The binder, a nanobody, covered a mostly helical patch near the C-terminal end of a DUF4351 domain-containing protein from Nostocaceae. The patch combined charged and polar side chains with exposed backbone and a few aliphatic residues. Every structure and outcome described here came from computer prediction, not from experiment.

The target sequence was: MHIVTNWMEEGIEQGRRQGFELGINRGIEREKKLIVHLIKKKLGTIDAELETQIISLNLNVVERLAEATFDFSTVEDLRNWLDNL

The starting nanobody was: EVQLLESGGGLVQAGDSLRLSCAASGRTSSIKTMGWFRQAPGKEREFVAAIRLSDGITYYADSVKGRFTISRDNAKNTVYLQMNSLKPEDTAIYYCAASLVPPRNYAGEEGLYAYWGQGTQVTVSS

Residues are numbered sequentially along each chain, not by an antibody scheme. At the start, the binder's CDR3 supplied nearly all the contacts, reaching target residues Q53, S56, L57, N58, R64, D83, N84 and the terminal L85. In CDR1, binder K32 formed a salt bridge with target E49. Each variant carried one substitution and was compared with the template, the best design up to that point.

Swapping in G111->D, in CDR3, left the nanobody a much weaker predicted binder. G111 had made a backbone-to-backbone hydrogen bond with target N58, whereas the variant could not be placed on the target with confidence. Glycine allows close approach and unusual backbone angles, and a side chain may have compromised either.

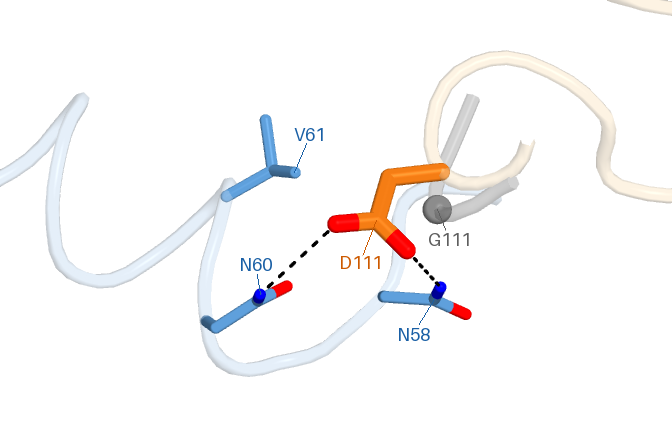
G111->D near target N58, N60 and V61, with the old side chain gray, the new one orange and target residues blue. These views use one predicted model apiece and draw its polar contacts as dashes; a bond that most other predictions lack is treated as absent in the text.

For this binder, Y106->H in CDR3 greatly helped predicted binding. The tyrosine had only grazed target L85, but the histidine rested against it and formed a hydrogen bond between their backbones. Binder R104 also gained a backbone bond to L85, while binder P102 met target D83 and binder L112 met target V61. The smaller ring probably let the whole loop settle closer. This variant became the template.

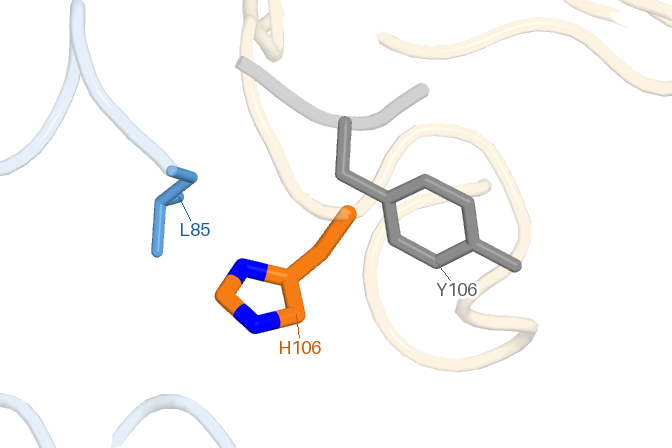
Y106->H beside target L85.

Once E109->N was made in CDR3, the modelled grip was far looser than the template's. E109 had formed a salt bridge with target R64, and the variant had no reliable bound position. Asparagine is shorter and neutral, so it presumably could not replace that charge pairing.

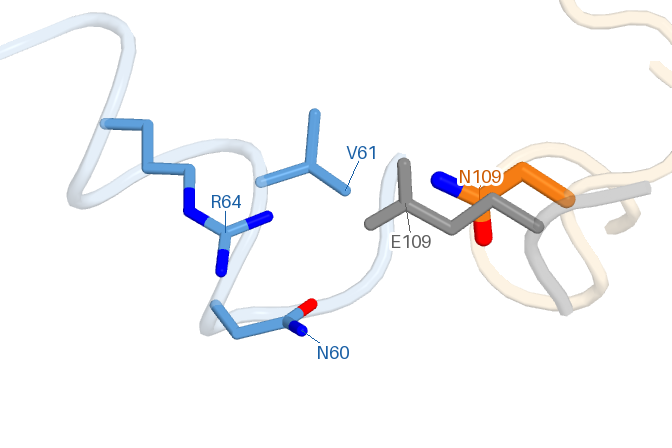
E109->N near target N60, V61 and R64.

The substitution G111->S severely impaired predicted binding. In place of glycine's backbone bond to target N58, there was no dependable model of the complex. Serine is small and uncharged, which suggested that the difficulty at this position lay in having a side chain at all.

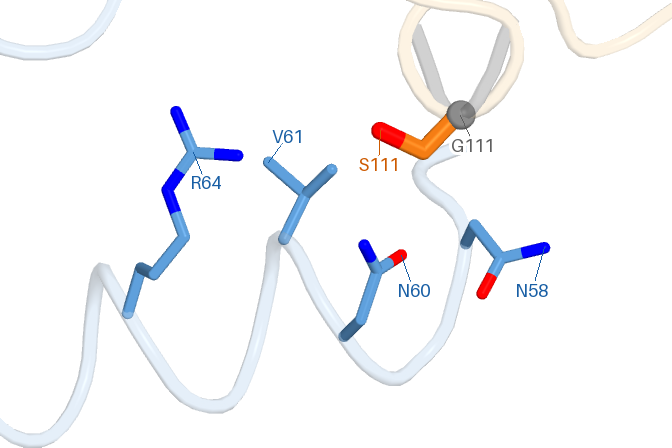
G111->S laid onto the template's pose, near target N58, N60, V61 and R64.

Introducing R104->S in CDR3 gave a weaker predicted binder. The arginine had lain against target N84, hydrogen-bonded to it and shared a backbone bond with target L85. Serine kept only a bond to the N84 backbone, and neighboring binder N105 lost its own bond there. The long side chain apparently helped seat this stretch of the loop.

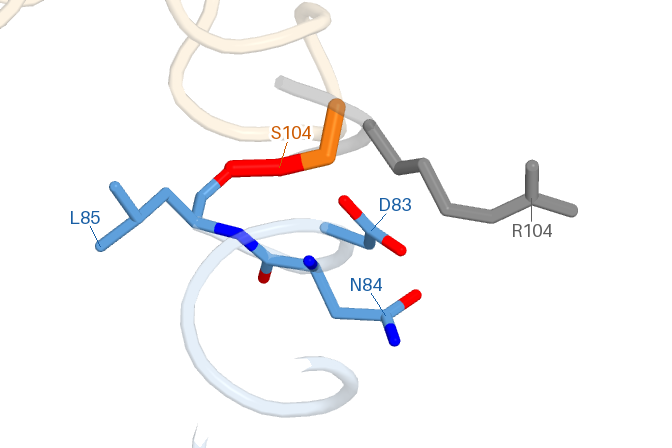
R104->S beside target D83, N84 and L85.

In CDR3, L112->I hindered predicted binding. Leucine had touched three hydrophobic target residues, L57, V61 and L85, while isoleucine reached only L57. The two are equal in size, so branching nearer the backbone probably gave a poorer fit to this cluster.

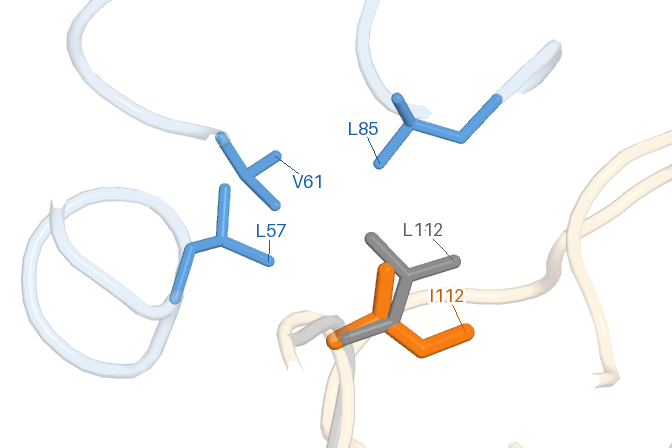
L112->I among target L57, V61 and L85.

With R104->P in place, the binder was expected to hold the target more loosely. Arginine's contacts with target N84 and its backbone bond to L85 gave way to a faint touch on L85. Proline has no backbone NH and, like serine, lacks arginine's reach, the likely shortcoming common to both.

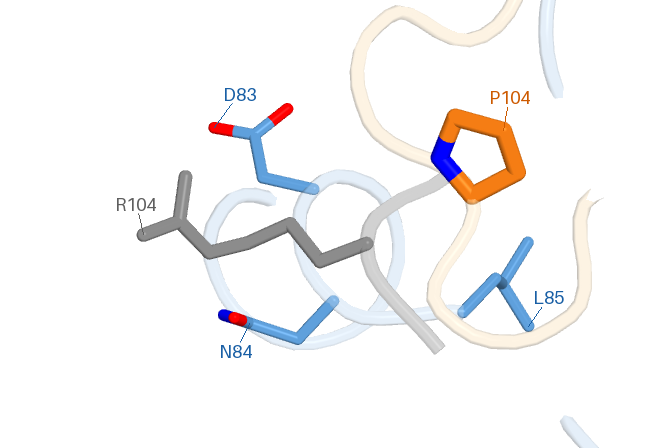
R104->P beside target D83, N84 and L85.

Shortening a side chain with E109->D impaired predicted binding. Aspartate nevertheless kept the salt bridge with target R64, and the penalty was milder than with asparagine. Charge therefore seemed to matter most, with glutamate's extra methylene perhaps giving the pair better geometry.

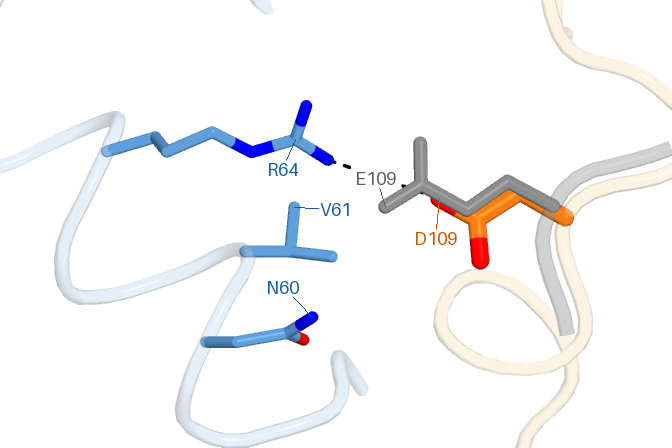
E109->D near target N60, V61 and R64.

Swapping in N105->G, in CDR3, produced a much weaker predicted binder. The backbone bond to target L85 survived, but asparagine's hydrogen bond to the backbone of target N84 disappeared. That bond had also been lost with R104->S at a smaller cost, so added loop flexibility from glycine may have contributed.

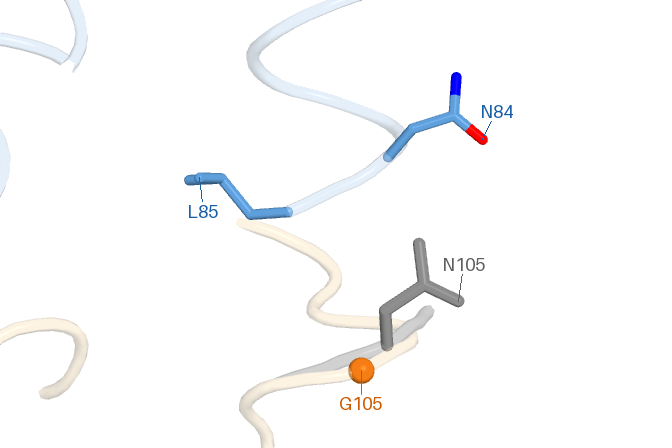
N105->G beside target N84 and L85.

The substitution E109->V greatly hindered predicted binding. Where glutamate had paired with target R64, valine offered only a short hydrocarbon group, and the binder's placement became uncertain. This again pointed to a need for negative charge.

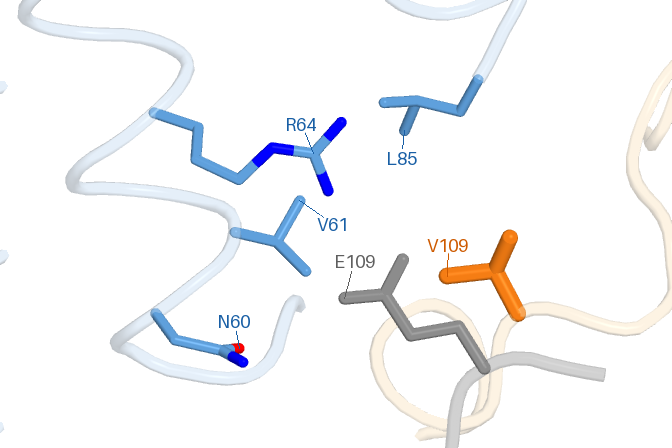
E109->V near target N60, V61, R64 and L85.

Once E109->K was made, the predicted hold on the target was far looser. The salt bridge with target R64 was gone, and no trustworthy complex emerged. Lysine could have repelled the arginine, although the neutral replacements had shown that repulsion was not needed for a large loss.

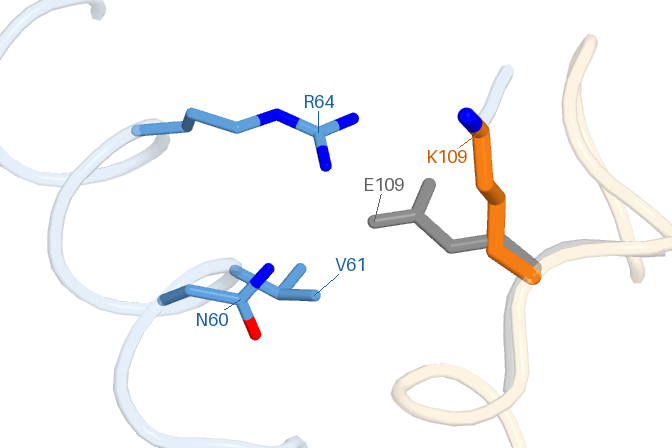
E109->K laid onto the template's pose, near target N60, V61 and R64.

Near the start of CDR3, L100->Y sharply impaired computed binding. L100 had hydrogen-bonded through its backbone to target Q53 and leaned on target S56, but the variant could not be positioned reliably. The aromatic ring may have fitted poorly in a space suited to leucine.

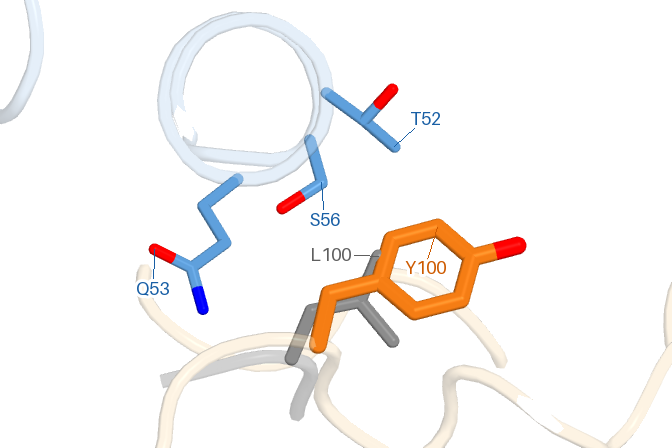
L100->Y near target T52, Q53 and S56.

Introducing V101->L in CDR3 left a weaker predicted binder. Both residues touched target Q53 and L57, but leucine exchanged target L85 for L82. Although binder N105 gained a hydrogen bond to target N84, binder P102 lost target D83, and binder R104 lost both its packing against N84 and its backbone bond to L85. The larger side chain seemed to have displaced the loop.

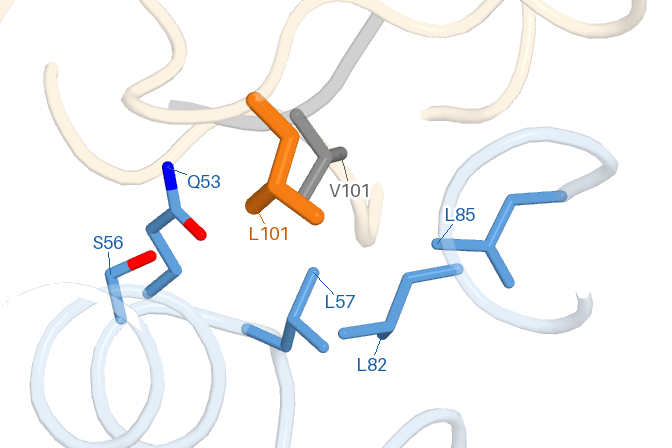
V101->L among target Q53, S56, L57, L82 and L85.

For this binder, P103->A in CDR3 helped predicted binding. Proline had sat against target L85, whereas alanine scarcely reached it, so the contacts did not explain the gain. Removing the ring may have relaxed the loop's backbone. The substitution was carried forward with Y106->H in the new template.

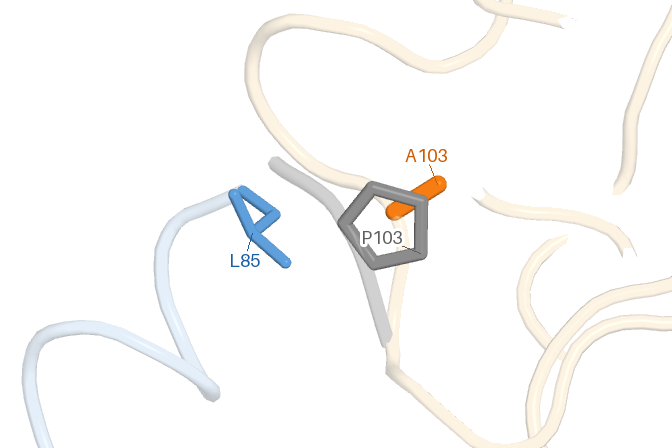
P103->A beside target L85.

With L100->D in place, the modelled grip was far looser than the template's. Leucine's contacts with target Q53 and S56 gave way to an unreliable binding arrangement. Since a small acid and a large aromatic had both fared badly, the site appeared to favor leucine's aliphatic character and shape.

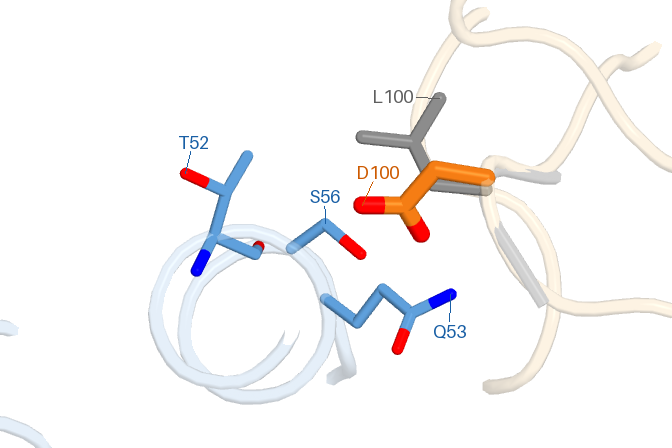
L100->D laid onto the template's pose, near target T52, Q53 and S56.

In CDR1, S30->R left predicted binding essentially unchanged. Serine had made no lasting contact with the target, and arginine merely brushed target T52. The position probably lay too far out on the rim to contribute, and the template kept its serine.

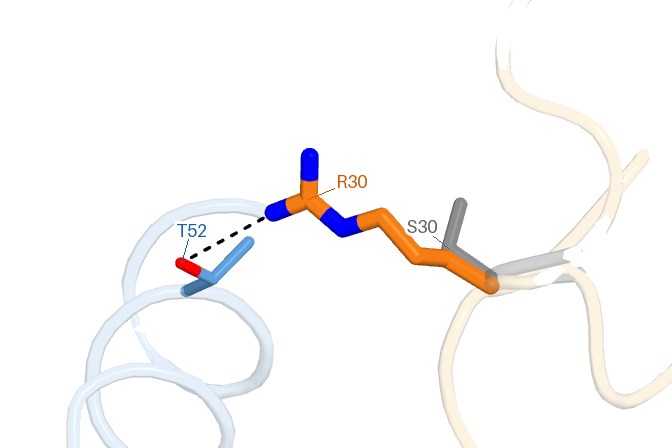
S30->R near target T52.

Swapping in G111->E made the nanobody a much weaker predicted binder. Glycine's backbone bond to target N58 was again replaced by an uncertain placement. Three different side chains had now fared alike, supporting the inference that this position needed glycine's small size or conformational freedom.

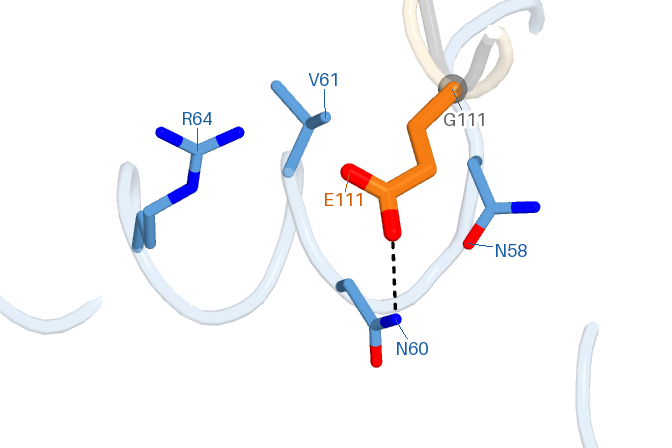
G111->E near target N58, N60, V61 and R64.

The CDR3 substitution A107->P helped predicted binding. Neither residue made steady contact with the target, and binder R104 even stopped resting against target N84, so the contacts offered no explanation. Proline may have stiffened the loop in a shape suited to binding. This variant became the template.

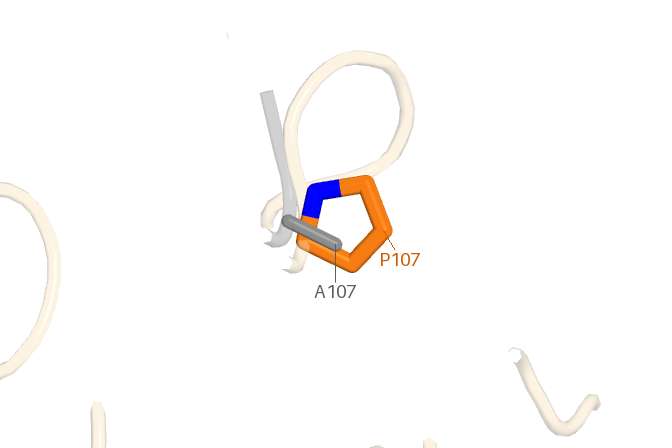
A107->P, with no target residue close enough to be drawn.

The best design overall thus combined Y106->H, P103->A and A107->P. Its interface was modelled with confidence, and its predicted binding was far better than that of the starting nanobody.

Its sequence was: EVQLLESGGGLVQAGDSLRLSCAASGRTSSIKTMGWFRQAPGKEREFVAAIRLSDGITYYADSVKGRFTISRDNAKNTVYLQMNSLKPEDTAIYYCAASLVPARNHPGEEGLYAYWGQGTQVTVSS

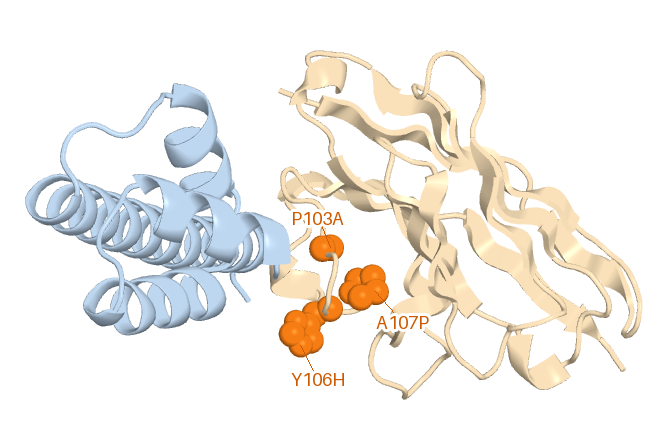
The final complex, with the target pale blue, the binder pale orange and the side chains that differ from the start shown as orange spheres.

Taken together, the predictions favored a CDR3 fitted closely around the end of the target chain, with binder R104, N105 and H106 all making backbone bonds to target L85. They preferred a long arginine at 104, a hydrogen-bonding asparagine at 105, and histidine over tyrosine at 106. Target R64 called for an acid at binder position 109, glutamate more than aspartate, and target N58 for glycine at 111. Aliphatic side chains of the appropriate shape carried the remaining core contacts: binder L100 against target S56, V101 against target Q53 and L57, and L112 against target V61 and L85. The salt bridge from binder K32 to target E49 persisted but was never tested.

The predictions disfavored adding a side chain at binder position 111, removing the negative charge at 109, shortening 104 or 105, and reshaping the aliphatic residues at 100, 101 and 112, even by conservative exchanges at the latter two. They favored alanine at 103 and proline at 107, where little or no target contact suggested that the benefit came through the conformation of the loop.